Substitutions at the Interface of a Minibinder for an FeS Cluster Biogenesis Domain-Containing Protein

The target is an FeS cluster biogenesis domain-containing protein from an ANME-2 cluster archaeon; the chain shown may be one domain of it.

Target sequence: MTELIVDDKAIAFIKAELKRANSPAARLFVTGGGCCQHLDIAVVEKEIARDIKHVKDGVTFHVEKYLDDNTFSLEITFDEKREVLSATINYKSC
Starting binder, a minibinder of 88 residues: GPADLRVELPDGSMEIVITEKGFLREYDKREGMVVLRQTGIQFETLRDLERYLRKIEEKIRSAKSERDLEIYKALREALLEKIERLKQ

The predicted pose of the binder on its target:
Amino acid sequence: MTELIVDDKAIAFIKAELKRANSPAARLFVTGGGCCQHLDIAVVEKEIARDIKHVKDGVTFHVEKYLDDNTFSLEITFDEKREVLSATINYKSC
Amino acid sequence: GPADLRVELPDGSMEIVITEKGFLREYDKREGMVVLRQTGIQFETLRDLERYLRKIEEKIRSAKSERDLEIYKALREALLEKIERLKQ
Repeated sequence: MTELIVDDKAIAFIKAELKRANSPAARLFVTGGGCCQHLDIAVVEKEIARDIKHVKDGVTFHVEKYLDDNTFSLEITFDEKREVLSATINYKSC
Repeated sequence: GPADLRVELPDGSMEIVITEKGFLREYDKREGMVVLRQTGIQFETLRDLERYLRKIEEKIRSAKSERDLEIYKALREALLEKIERLKQ
């Protein structure tokens, strides 16, 4: 099971977005392919049974099974100055 | 934040958020989710907002329906308001 590393500012931002959307969870998943894969973060209307559920700092995160299986950690940070989330994938294999 | 302006595009593909500080975010909408990613236009300057305004004005000129036109006009007015606040 991958490790979620989410800073306090990112948690606060995600909580606000969950509340605004009346959403039960955030989702972490990959888009793109090959050398250009990116970690996306979404708020979802419904929980996703096929995902791996994590609870971190009072937030439910649904992690796509591919990410959970193939990563040591997923790190999420928030730049308050620019009001953006950033994400880093620490893959298991090199 | 609570003072953010949020506008859904006419085709439902995206939610535009203009923050209290004047940053614009394009959040992709998919069935059952809103993607909070960092792709798209980041507005850090007055010129960035003016560039996006011109893009919206192009959408107004090419709008295919009255509903689309109303939505793009609302976004245009919101952008103009933010631009005026930043010019102070």

The structures and binding outcomes described here all come from a structure prediction model; none is a laboratory measurement.

The site on the target combines three kinds of surface. Its helices offer F13, E17 and R20, an aromatic ring beside an acid and a base. Its strands offer F29, the run D40 to V44, and E83 to L85. Its loops add E45, E80, K81 and R82. The binder meets this surface mainly through its strands and the loops between them. Binder M33 sits against target F29, A42 and V44, while the backbones of binder G32, V34 and L36 hydrogen bond with those of target E45, V43 and I41. Around this center lie charged and polar contacts: binder R6 with target E17, binder E15 with target R20, binder E44 with target R82, and binder T19 with target E83. Two helices complete the binder.

Each mutant below is made from the parent, the best design so far, and is compared with it. A substitution is carried forward only when its mutant ranks above the parent.

1. The first substitution is Q38->R, in a binder loop. In the parent, Q38 lies against target V84, and its side chain hydrogen bonds to the backbone of L85. If Q38->R were made, binding of this binder to the target would probably be compromised, by a plain margin, so the parent stays. The model does not settle on a placement for R38, so its new contacts are unknown. Arginine can still hydrogen bond, so the likelier problem is a longer, charged side chain beside the nonpolar V84.

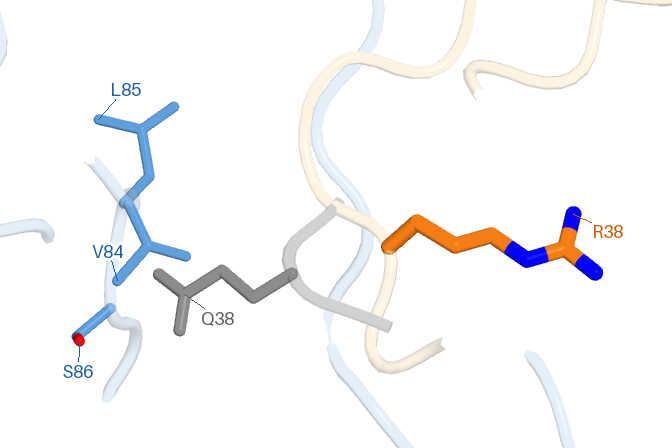
Q38->R in close-up, with the old side chain gray, the new one orange, and target residues V84, L85 and S86 blue. Throughout, dashed lines are the polar contacts of just the one model drawn; some don't hold up in repeat predictions, and the text doesn't count them.

2. The next substitution is R25->D, on the binder's third strand. R25 reaches across to hydrogen bond with the backbone of target R82 and E83. In this binder, R25->D is predicted to reduce binding greatly, and the parent is kept. No reliable position emerges for D25. A plausible reason is that aspartate is much shorter than arginine and carries the opposite charge, which places an acid near target E83 and E17.

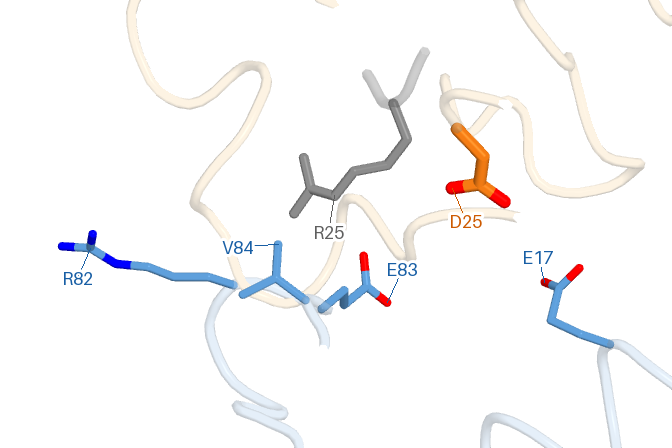
R25->D, with the variant laid onto the earlier design's pose and target residues E17, R82, E83 and V84 shown.

3. On the first strand, the substitution is R6->E. R6 forms a salt bridge with target E17 and also lies along R20, despite the like charge there. In the R6->E variant, predicted recognition of the target is far poorer, and R6 remains in the parent. The contacts of E6 cannot be read with confidence. The reversed charge probably sets acid against acid at E17, although target R20 might have been expected to offset part of that cost.

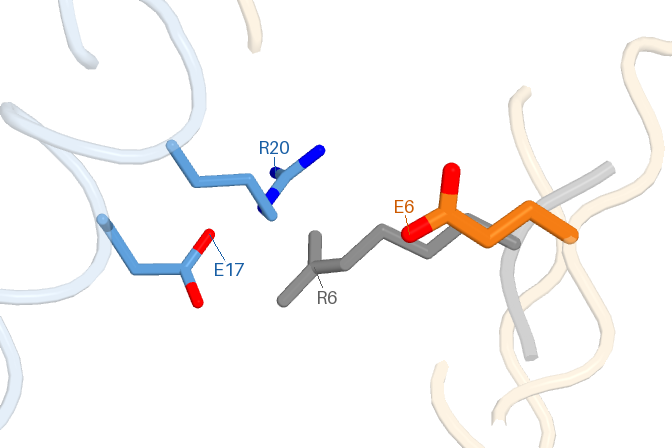
R6->E in close-up, with target residues E17 and R20.

4. The substitution M33->V falls on the fourth strand, at the center of the interface. M33 fills the space over target F29, A42 and V44. Note re M33->V: it is expected to weaken affinity for the target severely, so the parent is unchanged. V33 has no dependable modelled placement. Valine is also nonpolar, so polarity is not the issue; more likely, the shorter side chain fills less of the space that methionine occupies.

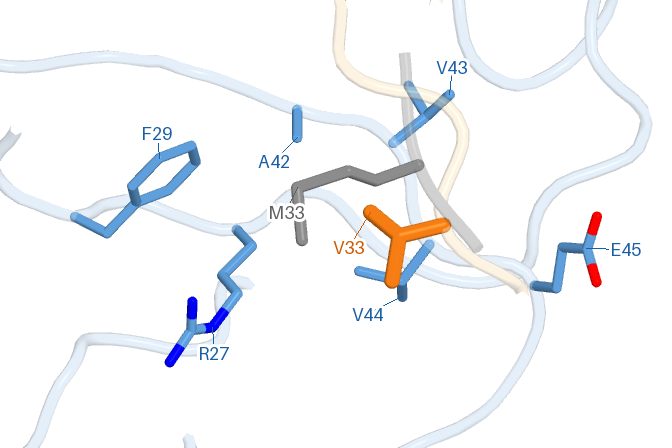
M33->V in close-up, with target residues R27, F29, A42, V43, V44 and E45.

5. Position 38 is changed again, this time by Q38->L. The parent still has the glutamine, with its contact to target V84 and its hydrogen bond to the backbone of L85. Q38->L, within the binding region of the binder, is predicted to disfavor binding to the target strongly, and Q38 stays. Where L38 would sit is uncertain. Leucine is close to glutamine in size but cannot hydrogen bond through its side chain, so the loss of that bond is the probable cost.

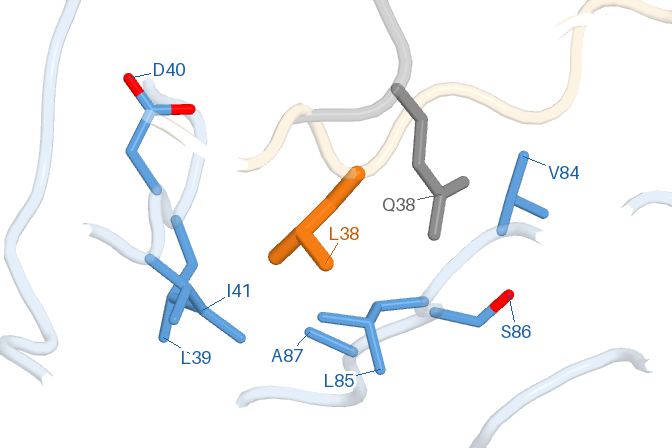
Q38->L in close-up, with target residues L39, D40, I41, V84, L85, S86 and A87.

6. The substitution V35->I is on the fourth strand, two residues along from M33. V35 rests against target D40. For V35->I, binding is predicted to improve over the running best by a plain margin, and this mutant becomes the new parent. I35 keeps its contact with D40 and adds one with target F29. Elsewhere, R25 gains a salt bridge with E17, while the salt bridges from R6 to E17 and from E15 to R20 disappear, as does the R25 hydrogen bond to the backbone of E83. The larger nonpolar side chain reaching the aromatic ring is a likely source of the gain.

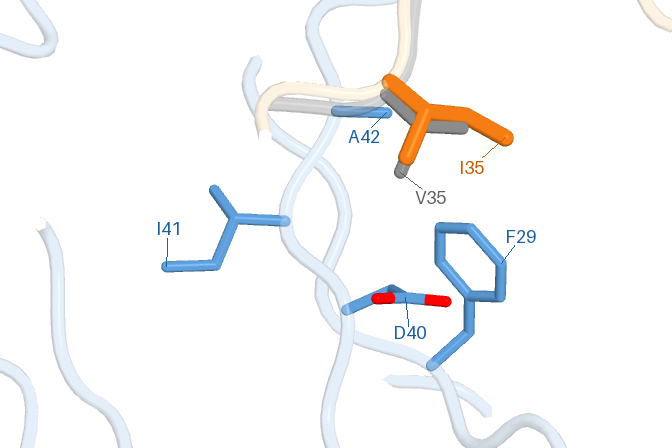
V35->I in close-up, with target residues F29, D40, I41 and A42.

7. Built on the I35 parent, the next substitution is R37->Y, in the loop after the fourth strand. R37 forms a salt bridge with target D40. If R37->Y were made, binding of this binder to the target would probably be compromised, by a plain margin, so R37 stays. Y37 makes no lasting contact with the target, though E15 regains its salt bridge with R20. Tyrosine carries no positive charge to pair with D40, which probably matters more than its ring.

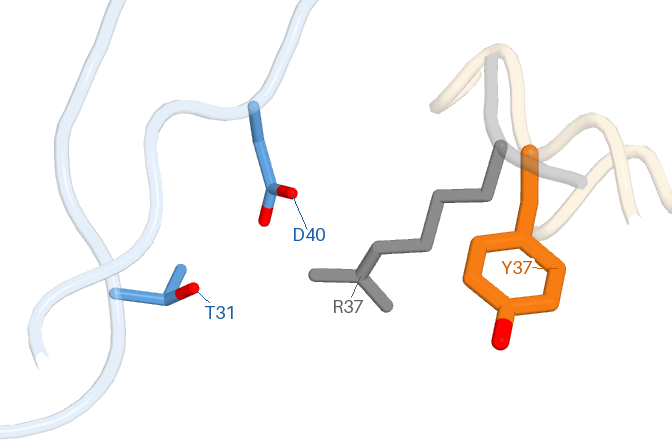
R37->Y in close-up, with target residues T31 and D40.

8. The substitution G32->N alters the loop before the fourth strand. G32 has no side chain to offer; its backbone hydrogen bonds with the backbone of target E45. In this binder, G32->N is predicted to reduce binding greatly, and the glycine is retained. The model gives no trustworthy location for N32. Any side chain here adds bulk and limits the backbone's freedom, and either effect could disturb the pairing with E45.

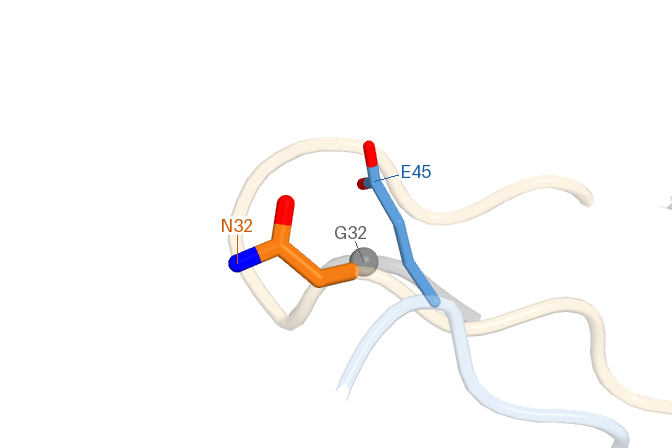
G32->N in close-up, with target residue E45.

9. Position 37 returns with R37->H. The parent's R37 is still paired with target D40. In the R37->H variant, predicted recognition of the target is poorer, again by a plain margin, and the parent stands. H37 finds no stable partner on the target. Histidine is shorter than arginine and is often uncharged near neutral pH, so it is probably a weak substitute in a salt bridge.

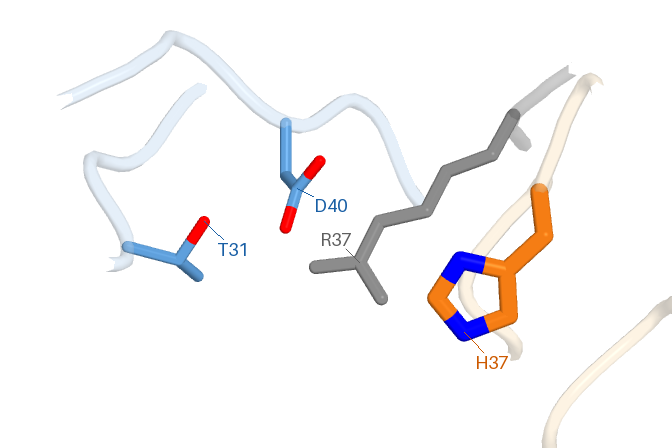
R37->H in close-up, with target residues T31 and D40.

10. A third substitution at this position is R37->W. It too replaces the arginine that pairs with target D40. Note re R37->W: it is expected to weaken affinity for the target severely, so R37 is kept. The placement of W37 is left unresolved. Tryptophan has no charge to offer the aspartate, and its bulk may add to the difficulty.

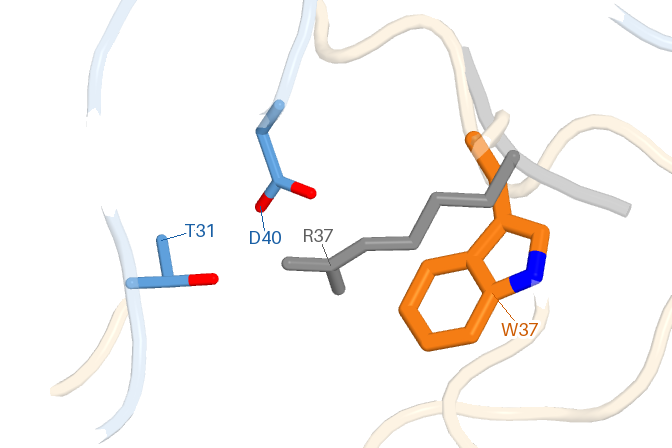
R37->W in close-up, with target residues T31 and D40.

11. The substitution F23->T is on the third strand. In the current parent, F23 lies against target F13. F23->T, within the binding region of the binder, is predicted to favor binding to the target strongly, and the mutant becomes the parent, now with both I35 and T23. T23 hydrogen bonds to target E83 and sits against it. T19 gains the same pair of contacts with E83, and E15 regains its salt bridge with R20. In exchange, R25 loses its salt bridge with E17, and Q38 loses its contact with V84. A small hydroxyl side chain probably suits the acidic E83 better than a large nonpolar ring does.

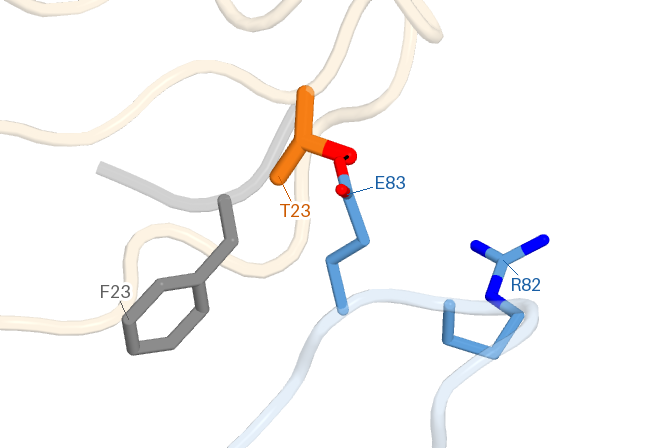
F23->T, with the old binder laid onto the new pose and target residues R82 and E83 shown.

12. The substitution R51->E lies on the binder's first helix. R51 has no steady contact with the target. For R51->E, binding is predicted to hold steady versus the running best, and the parent is not replaced. E51 is equally without a contact. Even a full reversal of charge seems to matter little at a position this far from the target.

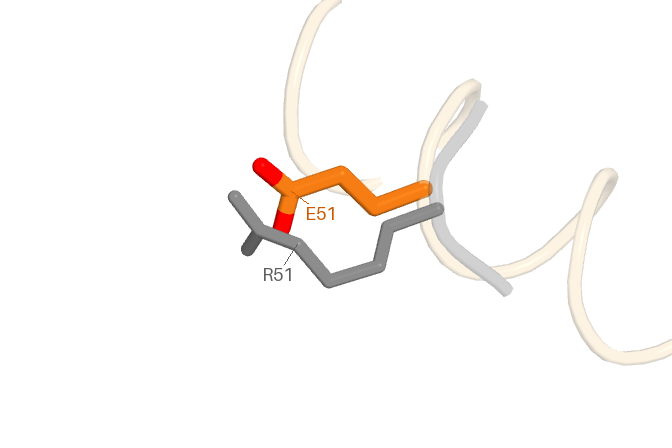
R51->E in close-up, where no target residue is close enough to be drawn.

13. On the second helix, the substitution is K82->Y. This is the binder's K82, not the target's R82, and it touches nothing on the target. If K82->Y were made, binding of this binder to the target would probably be untouched, so the parent carries on as before. Y82 also stays clear of the target, which fits the lack of effect.

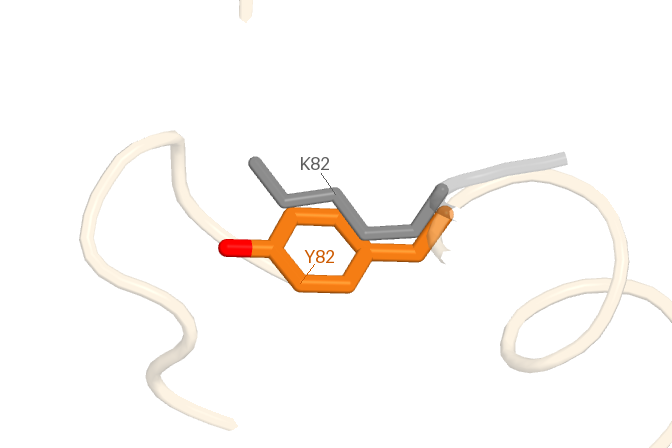
K82->Y in close-up, where no target residue is close enough to be drawn.

14. Q38->L is now made on the parent with I35 and T23. Here Q38 keeps its hydrogen bond to the backbone of target L85 but no longer contacts V84. In this binder, Q38->L is predicted to reduce binding greatly, and Q38 stays. This time L38 has a clear position, against the side of L85. That nonpolar contact apparently does not repay the lost hydrogen bond.

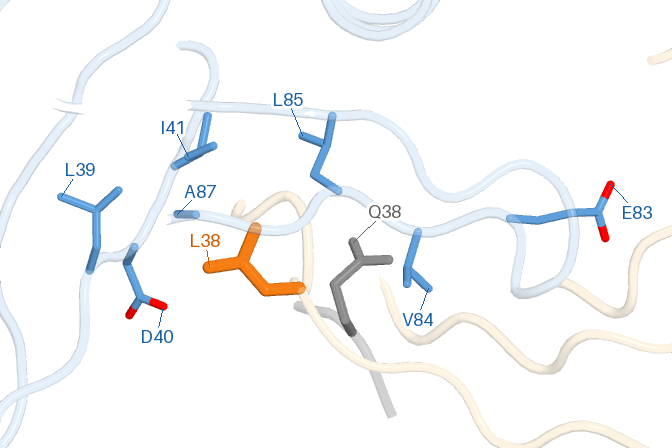
Q38->L in close-up on the later parent, with target residues L39, D40, I41, E83, V84, L85 and A87.

15. The substitution E26->M is on the third strand, between R25 and Y27. E26 has no steady contact with the target. In the E26->M variant, predicted recognition of the target is far poorer, and E26 is kept. M26 does not touch the target either, yet the whole pose shifts. R6 leaves R20, E15 loses its salt bridge with R20, R25 comes near the like charge of R20, and L36 moves onto L85. These changes accompany the loss, but the contacts do not show why M26 sets them off.

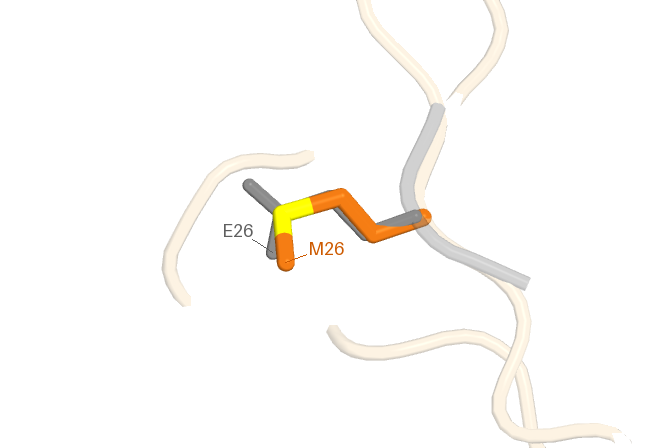
E26->M, with the old binder laid onto the new pose and no target residue close enough to be drawn.

16. The substitution M33->P returns to the center of the fourth strand. M33 still covers target F29, A42 and V44. Note re M33->P: it is expected to weaken affinity for the target severely, so the methionine stays. P33 cannot be placed with confidence. Proline is shorter than methionine and fits poorly within a strand, so it probably costs both the side-chain contact and the local backbone shape.

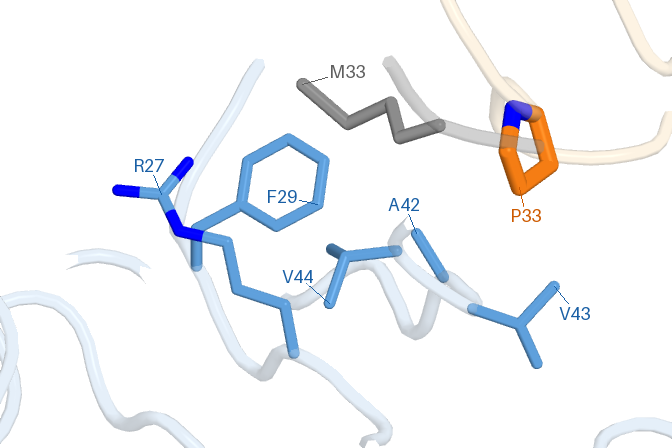
M33->P, with the variant laid onto the earlier design's pose and target residues R27, F29, A42, V43 and V44 shown.

The best design overall is the parent from mutant 11, which differs from the starting binder by V35->I and F23->T and is predicted to bind far better than it.

Final binder: GPADLRVELPDGSMEIVITEKGTLREYDKREGMVILRQTGIQFETLRDLERYLRKIEEKIRSAKSERDLEIYKALREALLEKIERLKQ

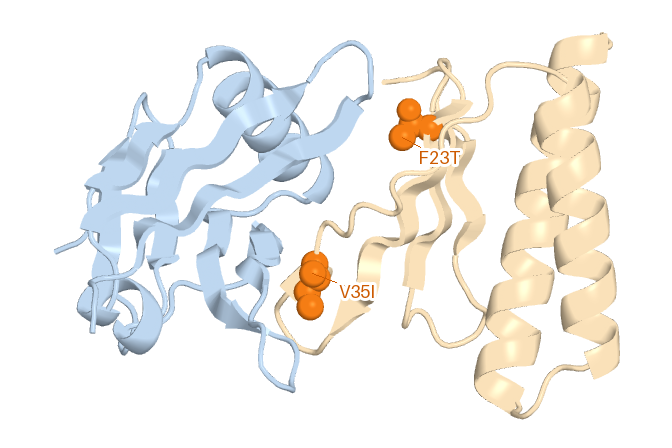
The whole final complex, with the target pale blue, the binder pale orange, and the side chains that differ from the start shown as orange spheres.

What this target wants from a binder, as far as these predictions go, is a nonpolar center with matched polar contacts around it. At the center, they favor a long, flexible nonpolar side chain at position 33, over target F29, A42 and V44; the shorter valine and proline both fare far worse. Position 35 favors isoleucine over valine, with contact to F29 and D40. Position 32 favors glycine, whose backbone pairs with E45, though only asparagine is tried against it.

Around the center, charge and polarity need to match. Position 37 favors arginine opposite D40, since tyrosine, histidine and tryptophan all lose ground. Positions 6 and 25 favor arginine over an acid, near a surface that includes E17 and E83. Position 23 favors a small hydroxyl side chain facing E83 over a large aromatic one. Position 38 favors glutamine, which reaches the backbone of L85; leucine fails on two different parents, and arginine is no remedy.

The things to avoid are acids placed near the target's acids, shortened side chains at the center, and nonpolar replacements for a side chain that makes a hydrogen bond. The helix positions 51 and 82 appear tolerant of change. Absence of contact is not a guarantee of tolerance, however: E26 touches nothing on the target, yet replacing it with methionine is predicted to be very costly, for reasons the contacts leave open.